Client: A tyrosine in a loop of my target, a YHS domain protein from Alphaproteobacteria, lies against my antibody Fv's third heavy-chain loop.

The target sequence is: MDARRMDMLLTRRVLIASGAAALLARPVMADEPRWYQNRAYAADGADVVAYFGLEPGANGVAGSDKFVTEWNGAKWRFSSAENQAAFEANPQKYAPAFGGYCAWAVSQGYTAHGDKDAWTVHQGRLYPNYNKSVRQRWLGDVPGNVSKGEANWPTVLGG

The starting Fv is: VH: EVQLVQSGAEVKKPGESLKISCKGSGYILKGILIGWVRQMPGKGLEWMGIIDLSDGDTRYSPSFQGQVTISADKSITTAYLQWSSLKASDTAMYYCARRRGFPPPLAYDLWGQGTLVTVSS VL: DIVMTQTPLSSPVTLGQPASISCRSSQSLVNKNGNTVLSWLQQRPGQPPRLLIYEADYHHSGVPDRFSGSGAGTDFTLKISRVEAEDVGVYYCMQLLKDPSTFGGGTKVEIK

Folding the sequences together gives this model.
């Protein structure tokens, strides 16, 4: 998996980002990390697998330091060994869109944090938002906001 | 890559005018607000005011209302802080800082290097 | 204006030991959307302020894990779990809930 992490990132990121060129634009100054991380963990420390079994509007499930996987340059934690194993078997399925940054912010051309409790699973992908209020705004046009986000990703990480 | 670059240090006499600048460089996105912060020698930080680069909307701290003018040139992503008549008490370091408008985060996430203004007879 | 009260004023710390800085606001910093609009800034000697923590407990990009923020409402804490030489400087809390934005008086962290 990760011996080709840069290649796989480029391949997946080219599809997401149109963005092999954006990847190499300027490594001189610090871009935002590929994955939003808080308290040392991707996805605001949430168990990203758990979302796919939660009712819409429920708070996310915090992961545990007992179940940690390093993947794609970030640490991911889970609330159970079962969820950890599910992620390890198919991390692309569960990893959040847009690096786990706020999907509304990415649609508007900037990065902001994603809150574990402000989330939507749409067409099999996890979309975090800055907070529940921003989620409501994002929900106003999900196809449009996803499309705008795809056009800005990953270029938006440069600033 | 995104930076705020401020104009250089200034040495002035009381009564002179001054306009200092804060230019965004690199990839600057929509919704940028620029705030100005004063730090008098050996003292803490004081918020002076803020301007929305998109429309020029400007808000001032009451302590600085009428004492300075904050303005912008959107076409070059530059904010300005201006005095019509400097006083010795204006001697300080002046920082510009960026925050985003709506939606959040509400934080000054990027700071200029500072412009030292010295006003002395 | 929202008054921000910071303690201690000075925090001399043995290298490798923890430091803890308190900030208290004169009113709640929670906005109508539920955001706690409280930031922590670091100012190293001779340098501009730098954002460390926003919304009480979120790390700004590139901030080391030894920094942590906590608190809610009116009472906030910045902790440095193991102070390093580069952590010397003045730390400020700042509210962005209401104009004028206001800062705490600063806490000087230094190695003793």
């Amino acid at each position: 998996m990760d011996a080709r992490r840069m290649d796989m990132l480029l391949t997946r990121r080219v599809l997401i980002a149109s963005g092999a060129a954006a990847l190499l634009a300027r490594p001189v100054m610090a871009d935002e990390p590929r994955w939003y991380q808080n308290r040392a963990y991707a996805a605001d420390g949430a168990d990203v697998v758990a979302y796919f079994g939660l009712e819409p509007g429920a708070n996310g499930v915090a992961g545990s330091d007992k179940f940690v996987t390093e993947w794609n340059g970030a640490k991911w934690r889970f609330s159970s060994a079962e969820n950890q194993a599910a992620f390890e078997a198919n991390p692309q399925k569960y990893a959040p869109a847009f690096g786990g940054y706020c999907a509304w912010a990415v649609s508007q051309g900037y990065t902001a944090h994603g809150d574990k409790d402000a989330w939507t699973v749409h067409q099999g992908r996890l979309y975090p938002n800055y907070n529940k209020s921003v989620r409501q705004r994002w929900l106003g046009d999900v196809p449009g906001n996803v499309s705008k986000g795809e056009a800005n990703w990953p270029t938006v990480l440069g600033g | 890559e995104v930076q705020l670059v401020q104009s250089g240090a200034e040495v002035k006499k009381p009564g002179e005018s001054l306009k200092i600048s804060c230019k965004g460089s690199g990839y600057i996105l929509k919704g940028i607000l620029i705030g100005w912060v004063r730090q008098m020698p050996g003292k803490g930080l004081e918020w002076m005011g803020i301007i929305d680069l998109s429309d020029g909307d400007t808000r001032y701290s009451p302590s600085f209302q009428g004492q300075v003018t904050i303005s912008a040139d959107k076409s070059i992503t530059t904010a300005y802080l201006q005095w019509s008549s400097l006083k010795a008490s204006d001697t300080a370091m002046y920082y510009c800082a960026r925050r985003r408008g709506f939606p959040p985060p509400l934080a000054y996430d990027l700071w200029g290097q500072g412009t030292l203004v010295t006003v002395s007879s | 204006d929202i008054v921000m009260t910071q303690t201690p004023l000075s925090s001399p710390v043995t290298l490798g030991q923890p430091a803890s800085i308190s900030c208290r606001s004169s009113q709640s910093l929670v906005n109508k959307n539920g955001n706690t609009v409280l930031s922590w800034l670091q100012q190293r000697p001779g340098q501009p302020p730098r954002l460390l923590i926003y919304e009480a407990d979120y790390h700004h990009s590139g901030v080391p894990d030894r920094f942590s923020g906590s608190g809610a409402g009116t009472d906030f804490t910045l902790k440095i779990s193991r102070v390093e030489a580069e952590d010397v400087g003045v730390y400020y809390c700042m509210q962005l809930l209401k104009d004028p934005s206001t800062f705490g008086g600063g806490t000087k962290v230094e190695i003793k």

What surrounds that tyrosine?

Consultant: Every structure and binding effect here is computed, not measured. HC and LC mark the antibody's heavy and light chains, each numbered sequentially; unprefixed residues belong to the target.

Your tyrosine is Y110, contacted by HC R100, HC P103 and HC P104 of CDR-H3. Alongside, the LC meets Y130, H113, R39 and E32.

Client: What happens with HC R100Y, HC P104Q and HC P105D, all in CDR-H3?

Consultant: They are predicted to impair binding, so the starting design remains the reference, our best so far. The original residues touch Y110, Y130 and A112, whereas the variant cannot be placed reliably. Removing neighboring prolines may loosen the loop, but no single substitution can be blamed.

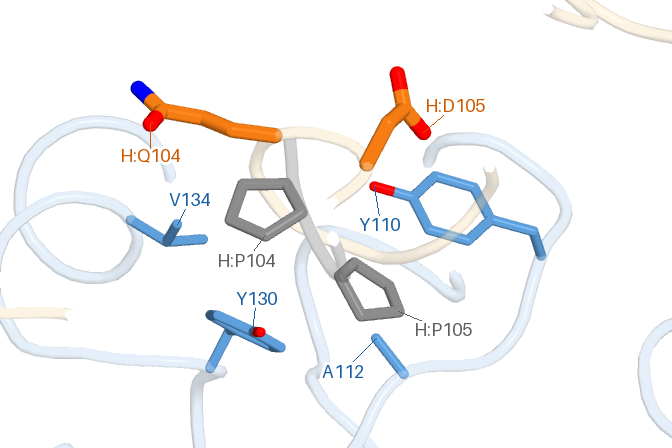
HC P104Q and HC P105D near Y110, A112 and Y130, with old side chains gray, new ones orange and target residues blue. Dashes in these pictures mark polar contacts in a single prediction; some don't hold up in repeat predictions, and the text doesn't count them.

Client: How about HC P104F with LC Y58L in CDR-L2?

Consultant: Predicted affinity falls. In the reference, the proline rests against Y130 and the LC tyrosine against H113. No dependable arrangement emerges for the variant, so crowding by phenylalanine and loss of the tyrosine ring are only possible causes.

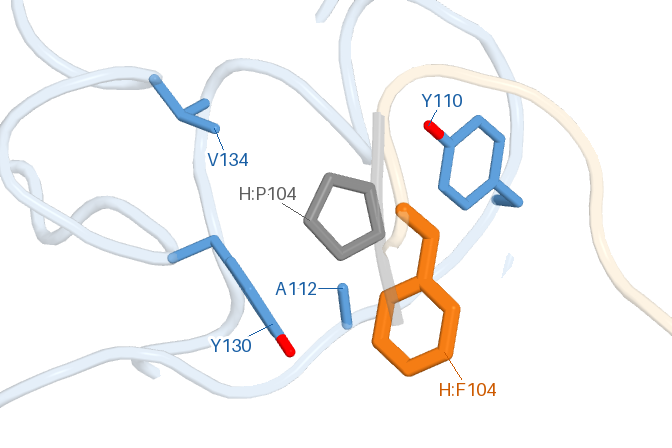
HC P104F beside Y110, A112, Y130 and V134.

Client: And HC P104L with LC Y58K?

Consultant: This pair is expected to hurt. Leucine needs more room than proline near Y130, and lysine offers H113 a flexible, charged chain instead of a flat ring. Either could matter, though the new contacts are uncertain.

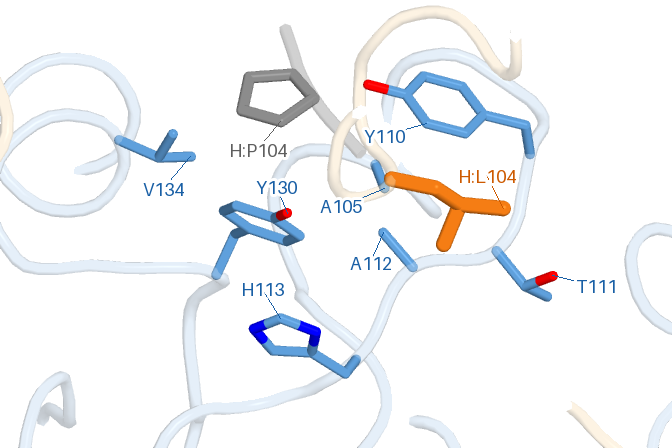
HC P104L among Y110, A112, H113 and Y130.

Client: What of HC F102D in CDR-H3 with LC Y58N?

Consultant: The combination is expected to reduce affinity. Aromatic rings lying against R137 and H113 give way to small polar groups. Lost packing is plausible, but without a trustworthy pose I cannot say what replaces it.

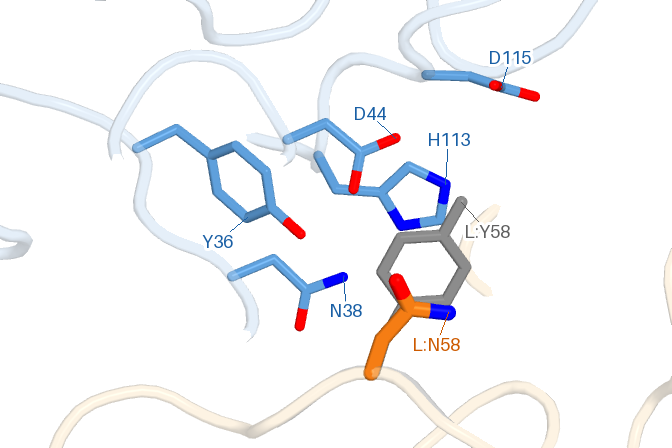
LC Y58N near Y36, N38 and H113.

Client: Suppose we combine HC Y27R in CDR-H1, framework LC Y54F and LC S61G in CDR-L2?

Consultant: That is predicted to be harmful. HC Y27 originally touches G159, while the hydroxyls of LC Y54 and LC S61 hydrogen-bond to H113 and E32. Phenylalanine and glycine lack those hydroxyls, which may contribute, although the variant's placement is unresolved.

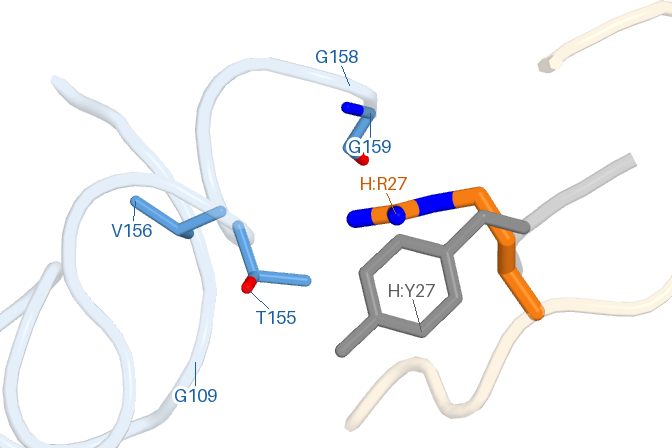
HC Y27R near T155, G158 and G159.

Client: What about HC P104A with LC N33D and LC V37L in CDR-L1?

Consultant: Predicted affinity rises sharply, and this becomes the reference. Alanine nestles against Y110, giving up proline's Y130 contact and backbone hydrogen bond to Y110. The antibody shifts: HC F102 reaches W104 and HC R100 bonds to the G159 backbone, though HC P103 loses its backbone bond to Y110.

LC D33 grazes N131 instead of S133, and LC position 37 stays out of steady contact. The small alanine may let the loop settle better, but its contribution is not isolated.

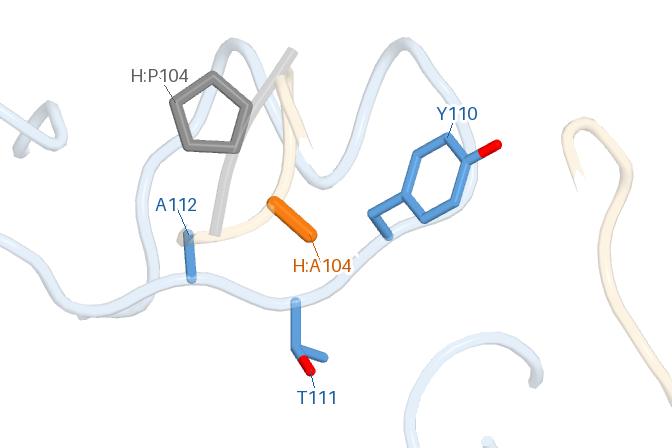
HC P104A beside Y110, T111 and A112.

Client: What does LC E55Q in CDR-L2 do alone?

Consultant: It is predicted to impair binding. Glutamine keeps the hydrogen bond to Y130 but loses the packing against it, and CDR-H3 slips away from W104, A105 and Q108. Since the side chains are similar in size, glutamate's charge or bonding geometry probably matters.

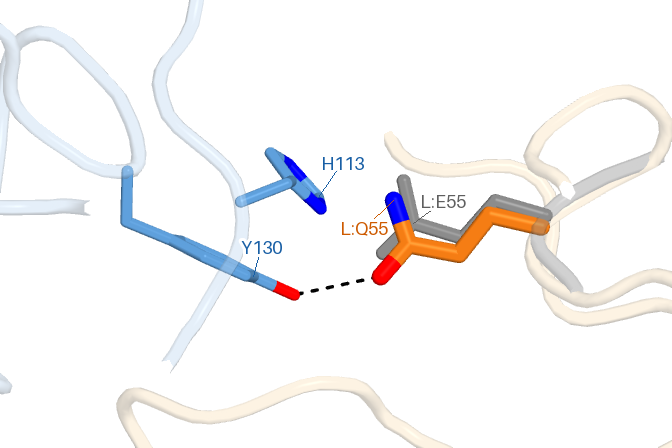
LC E55Q with H113 and Y130.

Client: And HC R100K, HC F102I and LC S61D together?

Consultant: They are expected to hurt. Lysine trades arginine's Y110 and G159 contacts for a salt bridge to E32 and hydrogen bonding to T111. Isoleucine loses phenylalanine's packing with W104 and R137. Aspartate puts negative charge beside E32, where serine offers a hydrogen bond. Repulsion and lost packing may outweigh the new polar contacts.

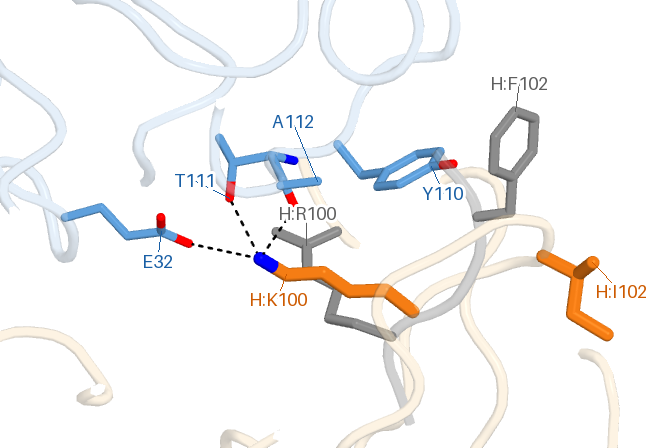
HC R100K and HC F102I near E32, Y110 and T111.

Client: Does LC N35Q in CDR-L1 change anything?

Consultant: Predicted affinity holds about level, so the reference stands. Asparagine only brushes Y130 and N131, while the longer glutamine touches and hydrogen-bonds to Y130. The cost of ordering a more flexible side chain may cancel that gain.

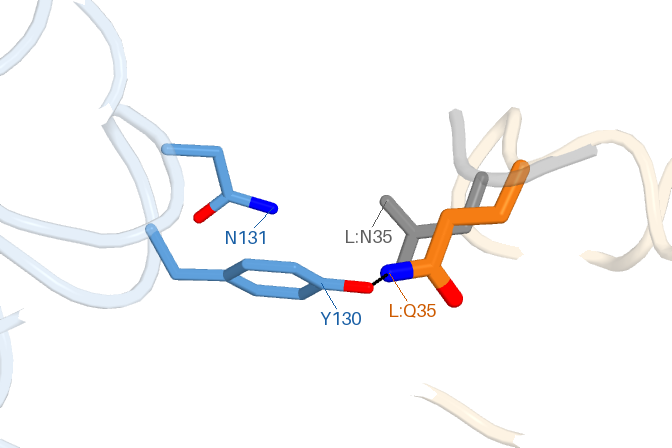
LC N35Q beside Y130 and N131.

Client: How do HC Y27H and HC L29M in CDR-H1 fare?

Consultant: They are predicted to be harmless but offer no advantage, and are not kept. Histidine skims G158 much as tyrosine skims G159, and neither leucine nor methionine makes lasting contact here, consistent with a tolerant edge of the interface.

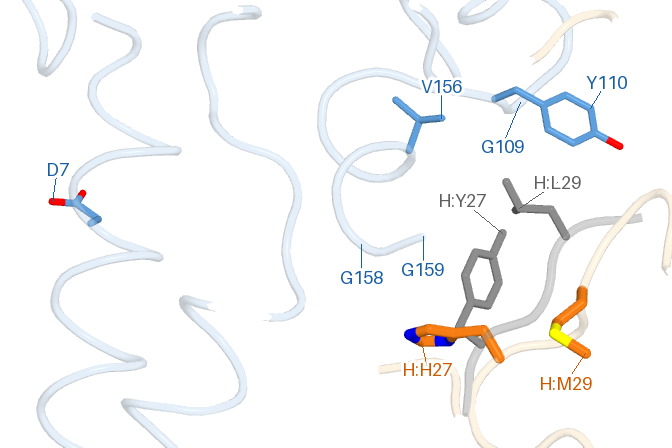
HC Y27H and HC L29M near G109, G158 and G159.

Client: What about HC D109Q in CDR-H3?

Consultant: It is expected to enhance affinity and joins the reference. Aspartate has no stable target contact, and glutamine just grazes M29. HC P103 gains R137, while HC F102 loses W104 and R137. Removing a charge near methionine may help, but the contacts do not clearly explain the gain.

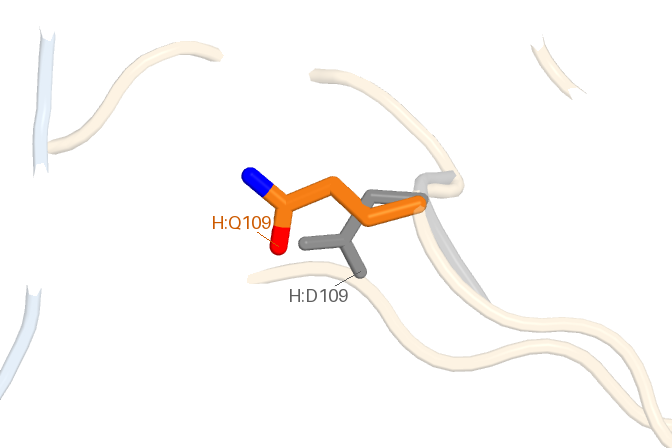
HC D109Q, with no target residue close enough to draw.

Client: And HC P103I in the same loop?

Consultant: Predicted affinity falls. Proline lies against V134 and R137, whereas isoleucine retains only R137. In the shifted pose, HC A104 exchanges Y110 packing for a backbone bond and a Y130 contact, and HC L110 leaves M29. Proline's ring may hold a loop shape that suits this surface.

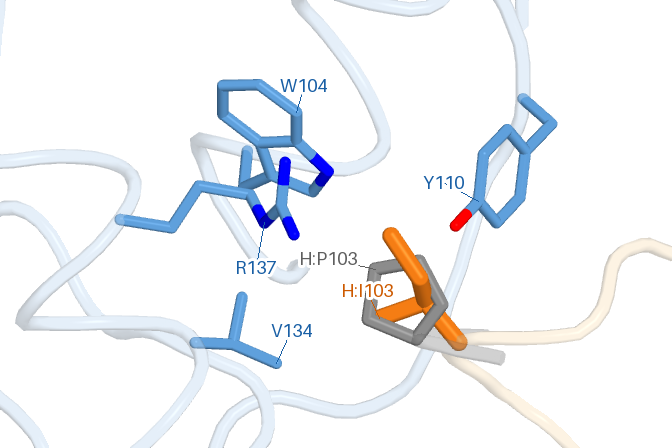
HC P103I among W104, Y110, V134 and R137.

Client: What comes of HC K30Q in CDR-H1 with HC A107P in CDR-H3?

Consultant: The pair is predicted to improve binding, and both carry forward. Neither position steadily touches the target before or after, so the effect looks indirect. HC L106 gains Y110, HC A104 moves from Y110 to Y130, and HC F102 regains R137, while contacts with A112 and M29 are lost. Proline might stabilize the loop, though removing lysine's charge could also contribute.

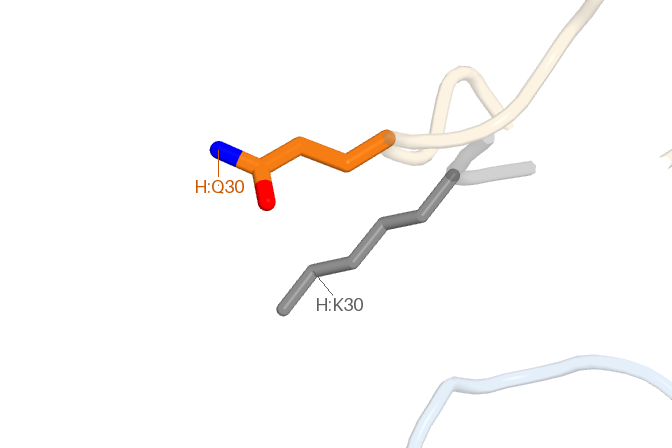
HC K30Q, with no target residue within drawing distance.

Client: Suppose HC F102D is paired with LC S61N?

Consultant: This is expected to help, giving a new reference. Asparagine exchanges serine's E32 hydrogen bond for one to the D31 backbone and rests against P33. Aspartate gives up phenylalanine's R137 contact without finding another, but HC P103 and HC A104 gain backbone bonds to Y110.

HC F102D also appears in the unfavorable variant with LC Y58N, so its accompanying substitution or the surrounding sequence probably matters.

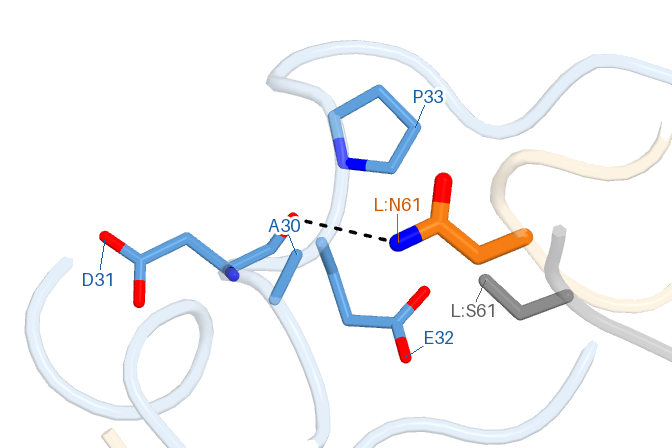
LC S61N beside D31, E32 and P33.

Client: What about LC N35Y with LC E55L?

Consultant: Predicted affinity falls steeply. Tyrosine still contacts Y130 and bonds to its backbone, but asparagine's hydrogen bond to N131 disappears. Leucine scarcely reaches Y130 and cannot replace glutamate's hydrogen bond to it. Given the LC E55Q result, I suspect the glutamate's loss, though the tyrosine may share responsibility.

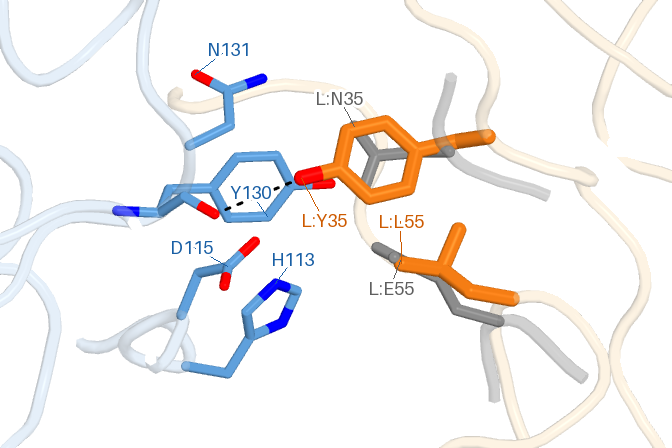
LC N35Y and LC E55L near H113, Y130 and N131.

Client: And HC P103I with the reversions HC Q109D and LC N61S?

Consultant: Together they are expected to reduce affinity greatly. Isoleucine keeps W104 and R137 but loses the backbone bond to Y110. Aspartate still touches M29, now bringing a charge, and serine returns from D31 and P33 to E32. HC L106 also loses Y110 and A112. The direction fits the earlier variants, without showing each substitution's share.

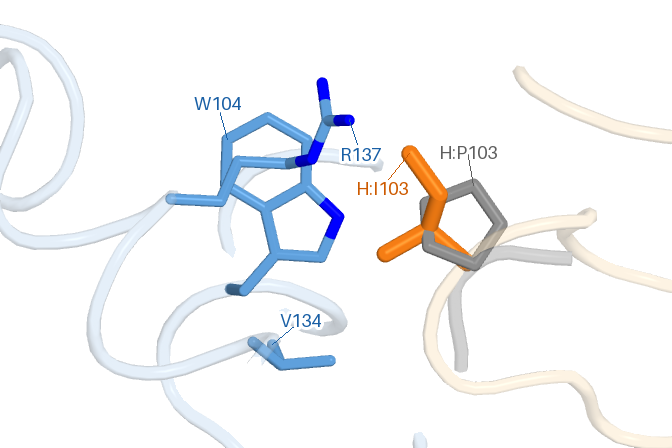
HC P103I beside W104, V134 and R137.

Client: What does HC Y27F do?

Consultant: Predicted binding is essentially unchanged, so tyrosine stays. Either ring only brushes G159, suggesting that the hydroxyl contributes little.

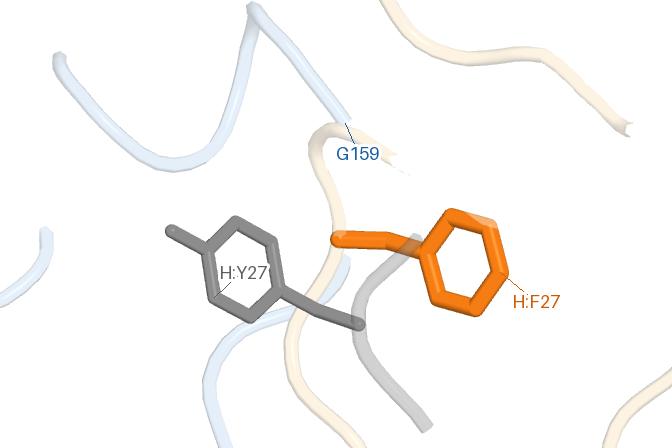
HC Y27F near G159.

Client: Which design is best overall?

Consultant: The current reference, whose predicted binding is far better than the start's and whose interface is modelled with confidence. It carries HC K30Q, HC F102D, HC P104A, HC A107P, HC D109Q, LC N33D, LC V37L and LC S61N.

Its sequence is: VH: EVQLVQSGAEVKKPGESLKISCKGSGYILQGILIGWVRQMPGKGLEWMGIIDLSDGDTRYSPSFQGQVTISADKSITTAYLQWSSLKASDTAMYYCARRRGDPAPLPYQLWGQGTLVTVSS VL: DIVMTQTPLSSPVTLGQPASISCRSSQSLVNKDGNTLLSWLQQRPGQPPRLLIYEADYHHNGVPDRFSGSGAGTDFTLKISRVEAEDVGVYYCMQLLKDPSTFGGGTKVEIK

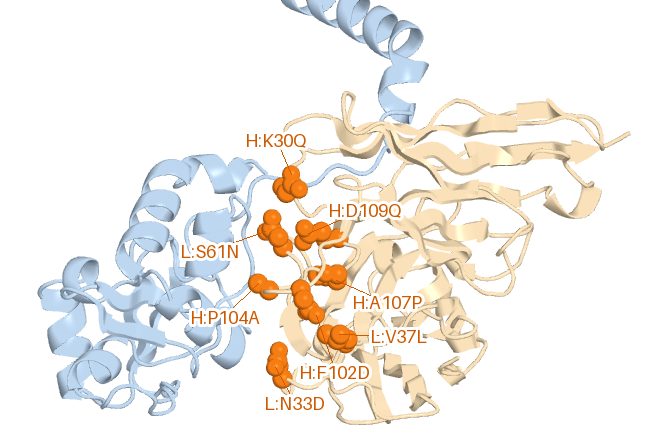
The final complex, with the target pale blue, the binder pale orange and side chains differing from the start as orange spheres.

Client: So what does this target want from a binder?

Consultant: The predictions favor a compact, largely nonpolar CDR-H3 surface against Y110 and Y130. That means proline at HC 103 against W104 and R137, small alanine at HC 104, backbone bonds from both to Y110, and HC R100 and HC L106 packed against that tyrosine. Near M29, neutral glutamine is preferred to aspartate at HC 109.

On the LC, they favor glutamate at 55 for Y130 and an amide at 35 beside it. The best design also has tyrosines at LC 54 and LC 58 against H113, LC D57 paired with R39, and LC N61 at the D31 backbone, although no variant isolates these.

They argue against isoleucine at HC 103 and replacing LC E55. More tentatively, since the evidence comes from combinations, they discourage large side chains at HC 104, removing the ring at LC 58, and placing negative charge at LC 61 beside E32.